This site on an ACT domain-containing protein from Caldivirga poses a mixed chemical problem. A patch of nonpolar side chains and exposed backbone lies among charged residues, many of them arginines, so an antibody Fv must cover it without stranding the charges nearby.

Target sequence: MCRVVGEVGNVFGQVYRSMLASPSGLFVFLIALPNRSGTLARLTSRLAELNLNLITTYAYSVSEDLAMALLVYEAKDGLFEKAIEELRKGGAMVREAYEIKITRVLS

Starting Fv: VH: EVQLQQSGPELEKPGASVKISCMASGYDFEFYAMNWVKQSNGKSLEWIGNILPYDGYTRYNQKFKDKATLTVDKSSSTAYMQLKSLTSEDSAVYYCARSVIPVSWFDGMLYWGQGTSVTVSS VL: DIVMTQSPATLSVTPGDRVSLSCRASQSIGDELHWYQQKSHESPRLLIKYASESGIPSRFSGSGSGSDFTLSINSVEPEDVGVYYCQNSYDDPFTFGSGTKLEIK

In silico complex, binder last:
Amino acid sequence: MCRVVGEVGNVFGQVYRSMLASPSGLFVFLIALPNRSGTLARLTSRLAELNLNLITTYAYSVSEDLAMALLVYEAKDGLFEKAIEELRKGGAMVREAYEIKITRVLS
Amino acid sequence: EVQLQQSGPELEKPGASVKISCMASGYDFEFYAMNWVKQSNGKSLEWIGNILPYDGYTRYNQKFKDKATLTVDKSSSTAYMQLKSLTSEDSAVYYCARSVIPVSWFDGMLYWGQGTSVTVSS
Amino acid sequence: DIVMTQSPATLSVTPGDRVSLSCRASQSIGDELHWYQQKSHESPRLLIKYASESGIPSRFSGSGSGSDFTLSINSVEPEDVGVYYCQNSYDDPFTFGSGTKLEIK
């Protein structure tokens, strides 16, 4: 039984594991993009040119023409706004964007 | 049915400004880029720029960056193009045209307005 | 800017002819090429998107990739009179060719 709730839970589990692996924090982007071959790759390539490391992505088709994607990157100080601008330049509609700071209490 | 209805013809003097409207209906206005295209009599089409109504993000052809300003009013599903400091070189038919696929991406232009004639006289 | 070069400038044909219109980009643009028809006193109309997708009517077809593209009309009808433009969407700015005028003899 494939459940939308189960799929979202798996993505959050991947994000949690990413938080444990990334002491700097995370960038999380919810974007809309054309449902066309190569579109997501072009967007992630733009962020790779900023030296941002992609941790995980979850993408799904909304229609024949429209897709949604959740992109999770290792945070890099000073690049949050620039990453958003690069996604927009690449043609993504940025629905939501979060910069998640992680402060460890016990190390 | 998708329709793009542009405002009527404009006759202006040099140095004036004009604001052309493009009222959209029949689709979700927020999610498709609106392009603007200039056609001079007997000449090729020139892309002026586009705007994504969702967040107002605009791209301009560098040639028109200091001439044209693109805006939208989401509540009325209307796109606008303002042309400033008009000269005789701005006399043309101007079209609004919606992208083929949703979201801001490089694309063709599927639905076109009827065109707005702008005439700049001395 | 990417220069789009169309040929011929004018094409005079007889109804029923098979014709081809050429469009060349000054650099490779992949499949990011679109074809439009503009009849007298009308707005442009998208005929072919992404080099070869969705000819309407079906007698129109597109081919090519990279820098050389062709619009084909397999049997010209009198209603096809007009100017045909190609347009790149590969990069900013989008650019159009100067057009090919199709006339009936």

HC and LC mark the Fv's heavy and light chains, each numbered sequentially. All structures and binding outcomes here come from computation, and none is measured. Each design is compared with the baseline, the best design up to that point.

The first design is HC D55→G/R59→L/W105→N. Originally, D55 forms a salt bridge with target R88, R59 hydrogen-bonds to the backbone of target K89, and W105 rests on target G91. Predicted binding suffers badly, and the complex cannot be placed reliably. Three contacts are disturbed at once, so blame cannot be divided.

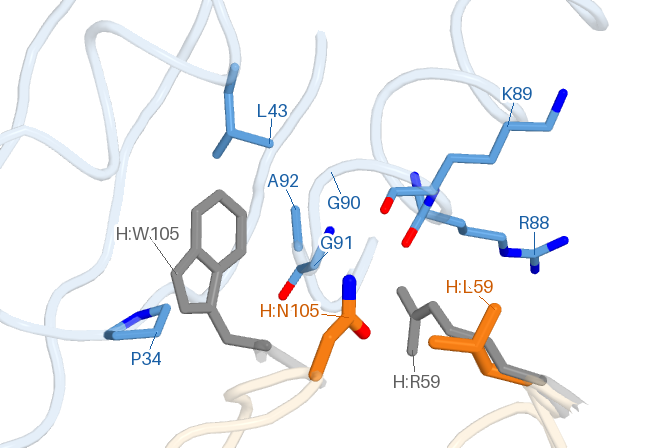
HC W105→N and R59→L overlaid on the earlier pose near target K89 and G91, with old side chains gray, new ones orange and target residues blue. Only one of the repeated predictions is pictured each time, with dashes for its possible hydrogen bonds; the text follows the consensus of the predictions, so the two can differ.

LC D31→W replaces an aspartate paired with target R36. In silico, affinity declines relative to the baseline, and the pose becomes uncertain. An indole can stack against arginine, but apparently cannot stand in for the negative charge here.

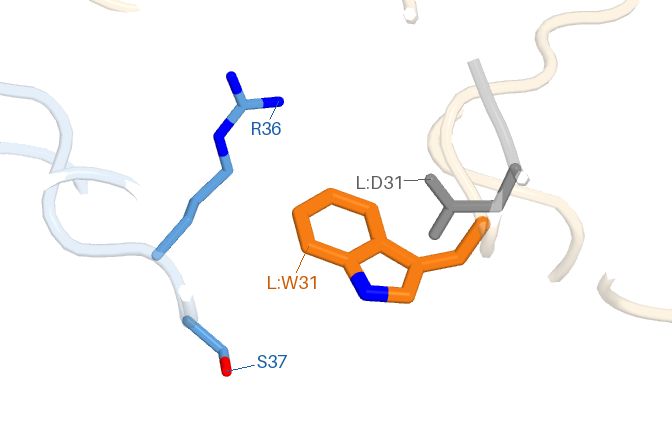
LC D31→W near target R36 and S37.

HC F31→D changes a ring lying against target M93. In the model, it looks like a wash, and the baseline stays. The aspartate only grazes M93, while the hydrogen bond to the target K89 backbone passes from HC R59 to HC W105. The ring seems dispensable in this pose.

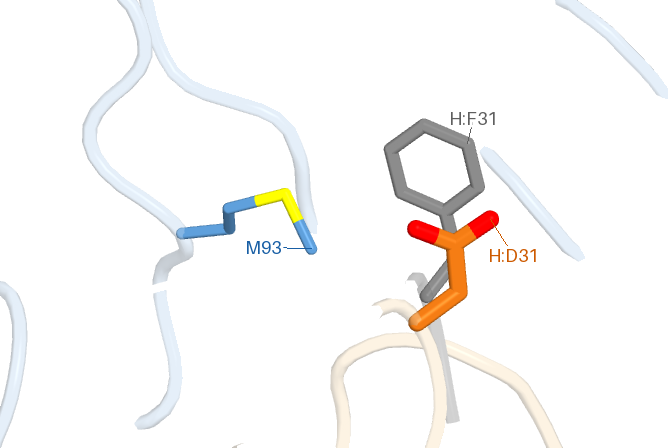
HC F31→D beside target M93.

In HC Y54→R/D55→T/R59→Q, the outgoing tyrosine contacts target M93 and R95, hydrogen-bonding to the latter, while D55 and R59 hold target R88 and K89. The computed verdict is sharply reduced binding, with no dependable pose. Removing an acid and placing an arginine near target R95 plausibly spoils the charge match.

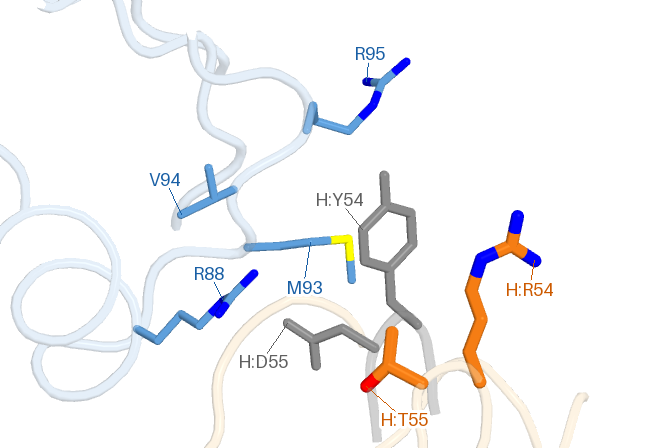
HC Y54→R and D55→T near target R88, M93 and R95.

HC F31→Y/S104→P alters the ring on target M93 and a CDR-H3 serine with no lasting target contact. The prediction is much stronger binding, and this becomes the baseline. Y31 stays on M93, and P104 covers target G91, A92 and M93. HC W105 gains a backbone-to-backbone hydrogen bond with G91, though HC V103 leaves M93. Proline may both stiffen the loop and fill out the nonpolar contact, but neither substitution is tested alone.

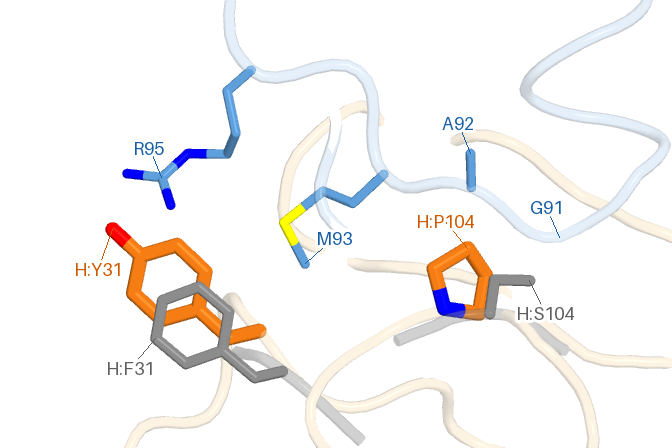
HC S104→P and F31→Y around target G91, A92 and M93.

LC E32→Q/Y90→K changes two partners of target R42 in this baseline: E32 makes a salt bridge and Y90 a hydrogen bond through its backbone. The pair is predicted to reduce affinity. Both new residues scarcely reach R42, HC Y57 leaves target K89, and HC W105 leaves target L43. A more positive surface probably suits the arginine poorly.

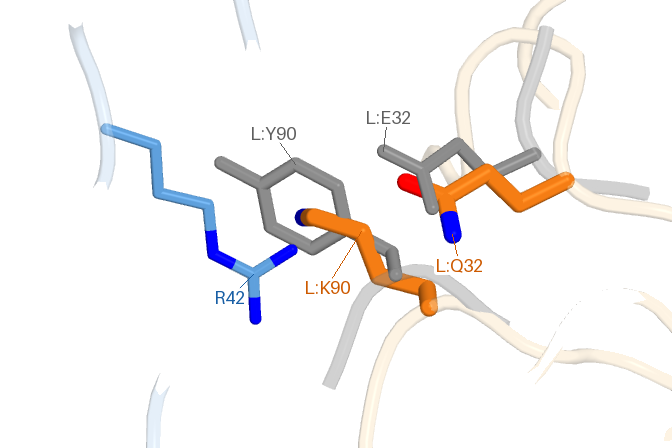
LC E32→Q and Y90→K beside target R42.

Consider HC P102→F with LC D31→R/Y50→W. P102 sits on target L66, while D31 pairs with target R36 and Y50 lies against it. Modelled binding is hurt severely. F102 reaches target A32, L33, L66 and M93, W50 keeps R36, and HC F106 meets target P34. However, R31 finds no partner and HC P104 loses all three of its contacts. The new packing probably cannot repay a displaced loop and a reversed charge.

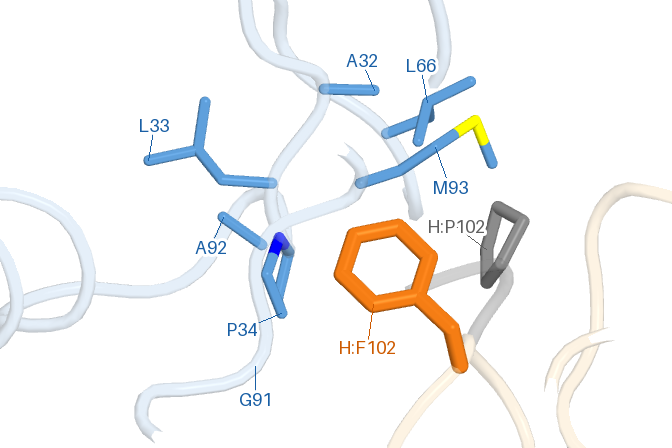
HC P102→F near target A32, L33, L66 and M93, with the earlier binder overlaid on the new pose.

HC L52→F enlarges a side chain touching target M93. Computed affinity improves, and the substitution joins the baseline. F52 keeps that contact, and HC V103 regains its own with M93. Aromatic rings pair well with methionine's polarizable sulfur, which may explain the gain.

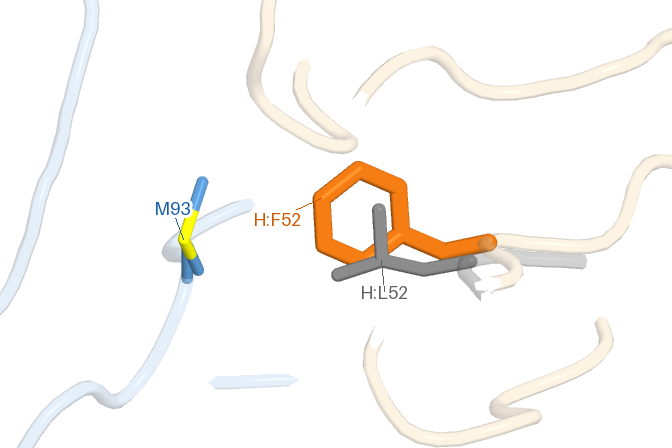
HC L52→F against target M93.

LC A51→G trims a residue with no persistent target contact. It looks like a step backward in the prediction. G51 also stays clear of the target, but target R36 swaps its salt bridge from LC E53 to LC E32, and HC Y57 loses its hydrogen bond to target E85. Glycine may loosen CDR-L2 enough to shift the interface.

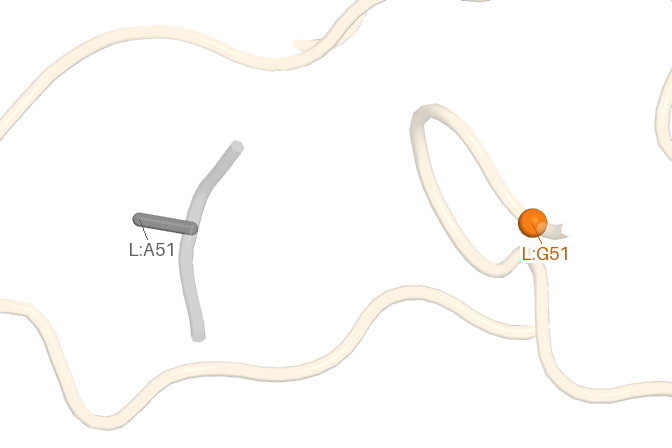
LC A51→G, with the earlier binder overlaid on the new pose and no target residue close enough to draw.

HC P102→T/P104→A replaces the prolines on target L66 and on target G91, A92 and M93, respectively. The model's verdict is reduced binding. T102 just brushes L66 and M93, while A104 keeps only G91, adding a backbone hydrogen bond to it. That bond apparently does not make up for lost packing and rigidity.

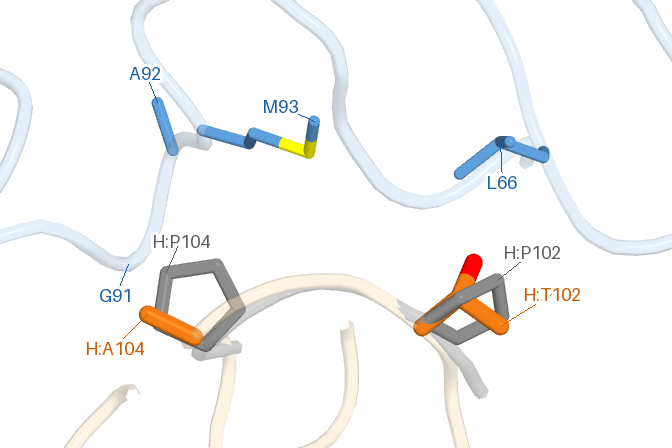
HC P102→T and P104→A near target L66, G91, A92 and M93.

HC D55→S with LC E32→I/E53→D alters acids paired with target R88, R42 and R36, in that order. Binding is expected to weaken greatly, and no trustworthy pose emerges. Two charges vanish and the third has shorter reach, so lost salt bridges are the likely cause.

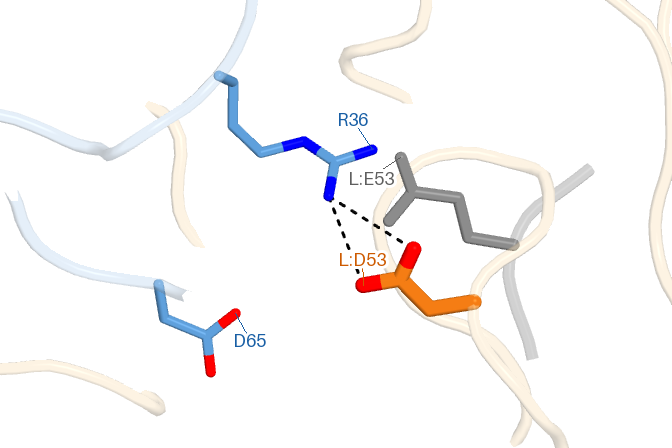
LC E53→D near target R36 and D65.

HC Y57→R comes with LC D31→E. Y57 hydrogen-bonds to target E85 and lies across E85, R88 and K89, while D31 pairs with target R36. The combination is predicted to cut affinity steeply, leaving the pose unresolved. Arginine could pair with E85 but would face two basic neighbors, and the longer LC acid may also fit poorly.

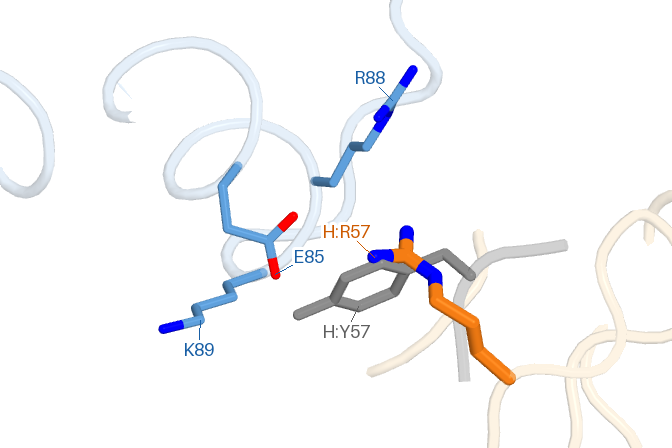
HC Y57→R near target E85, R88 and K89.

Take HC W105→S with LC D31→Y. W105 now spans target P34, T39, R42, L43, G90 and G91, and D31 holds target R36. Predicted binding falls a long way. S105 keeps the backbone bond to G91 but packs only against P34 and G91, and Y31 makes no stable contact. The LC E32 bridge to target R42 also goes, as do the HC Y57 bond to target E85 and the HC V103 contact with target M93. Serine is probably too small for this space, though the lost acid may matter too.

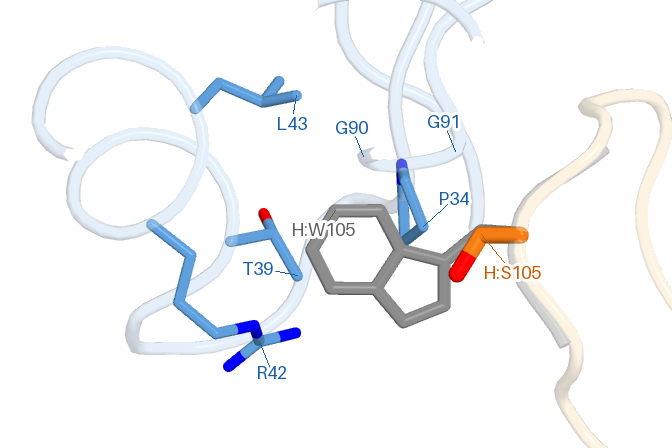
HC W105→S among target P34, T39, R42, L43, G90 and G91.

HC I101→L with LC G30→D/G55→I changes a residue on target P34 and D65, plus two glycines without regular target contact. In silico, affinity rises, and all three substitutions enter the baseline. L101 keeps the same partners, and neither LC residue engages the target. HC F106 gains target G90 while HC V103 leaves target M93. These contacts do not clearly explain the improvement.

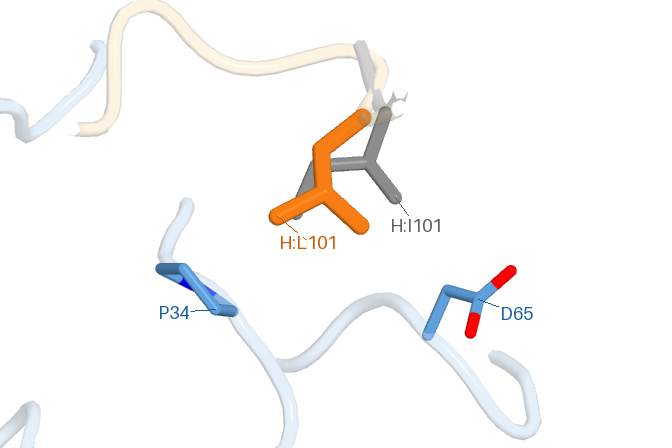
HC I101→L beside target P34 and D65.

LC A51→G/F94→A shrinks two residues, neither in sustained contact with the target. In the model, this looks like a big step backward. Both stay out of contact, yet HC W105 loses target T39, L43 and its backbone bond to G91. F94 may brace the heavy-chain loop, although A51→G already carries a predicted cost alone.

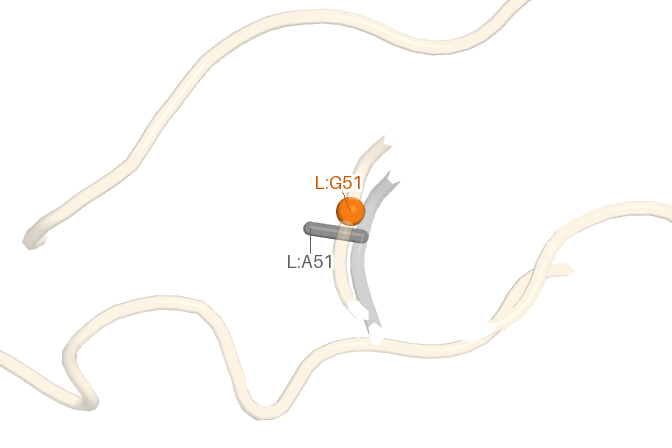
LC A51→G, with no target residue within drawing range.

HC S99→G removes a CDR-H3 side chain that has no steady target partner. The computed verdict is essentially unchanged binding, so the baseline keeps serine. Glycine makes no contact either, suggesting that this side chain contributes little.

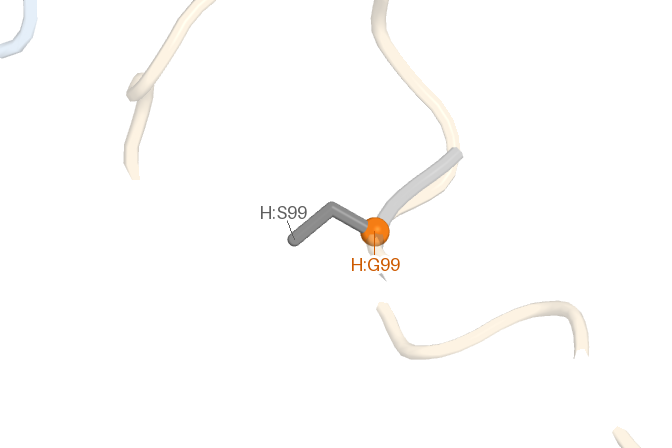
HC S99→G, with no target residue near enough to show.

HC D55→I replaces the acid paired with target R88. The model expects far weaker binding and gives no reliable pose. Isoleucine cannot balance the arginine's charge. This lone substitution suggests that the salt bridge is important, consistent with the large predicted losses in the designs carrying glycine, threonine or serine here.

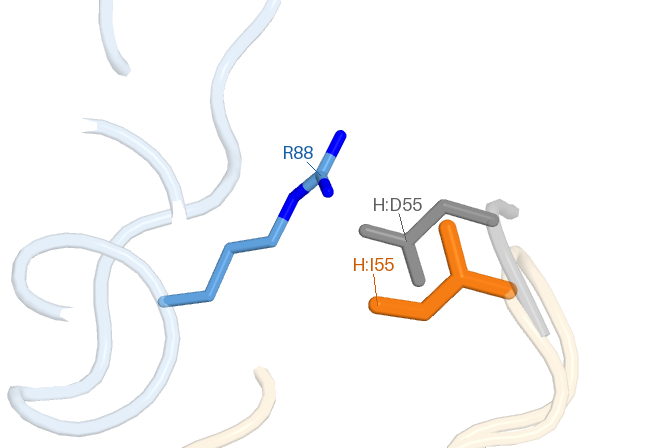
HC D55→I beside target R88.

The best design carries HC F31→Y/L52→F/I101→L/S104→P and LC G30→D/G55→I. It is predicted to bind far better than the start, with a confidently modelled interface.

Final Fv: VH: EVQLQQSGPELEKPGASVKISCMASGYDFEYYAMNWVKQSNGKSLEWIGNIFPYDGYTRYNQKFKDKATLTVDKSSSTAYMQLKSLTSEDSAVYYCARSVLPVPWFDGMLYWGQGTSVTVSS VL: DIVMTQSPATLSVTPGDRVSLSCRASQSIDDELHWYQQKSHESPRLLIKYASESIIPSRFSGSGSGSDFTLSINSVEPEDVGVYYCQNSYDDPFTFGSGTKLEIK

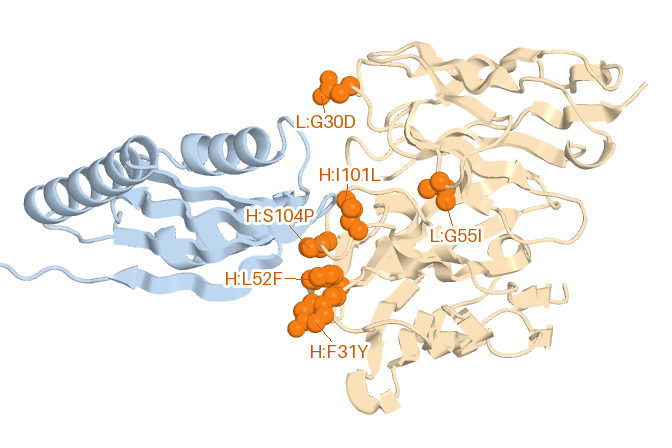
The final complex, with the target pale blue, the binder pale orange and side chains that differ from the start as orange spheres.

The predictions favor a nonpolar center ringed by acids. HC D55 should face target R88, LC D31 and E53 target R36, and LC E32 target R42; single substitutions support HC D55 and LC D31 most directly. Target M93 favors an aromatic at HC 52, while HC 31 is more tolerant. HC Y57 supplies both a ring and a hydrogen bond along target E85, R88 and K89.

In CDR-H3, the favored arrangement has compact prolines at HC 102 and 104, against target L66 and G91–M93, and a broad tryptophan at HC 105 reaching target T39 and L43, although the evidence comes from combined substitutions. The predictions argue against removing the acids, adding positive charge near the target's arginines, or stripping indirect support such as LC A51 and possibly LC F94.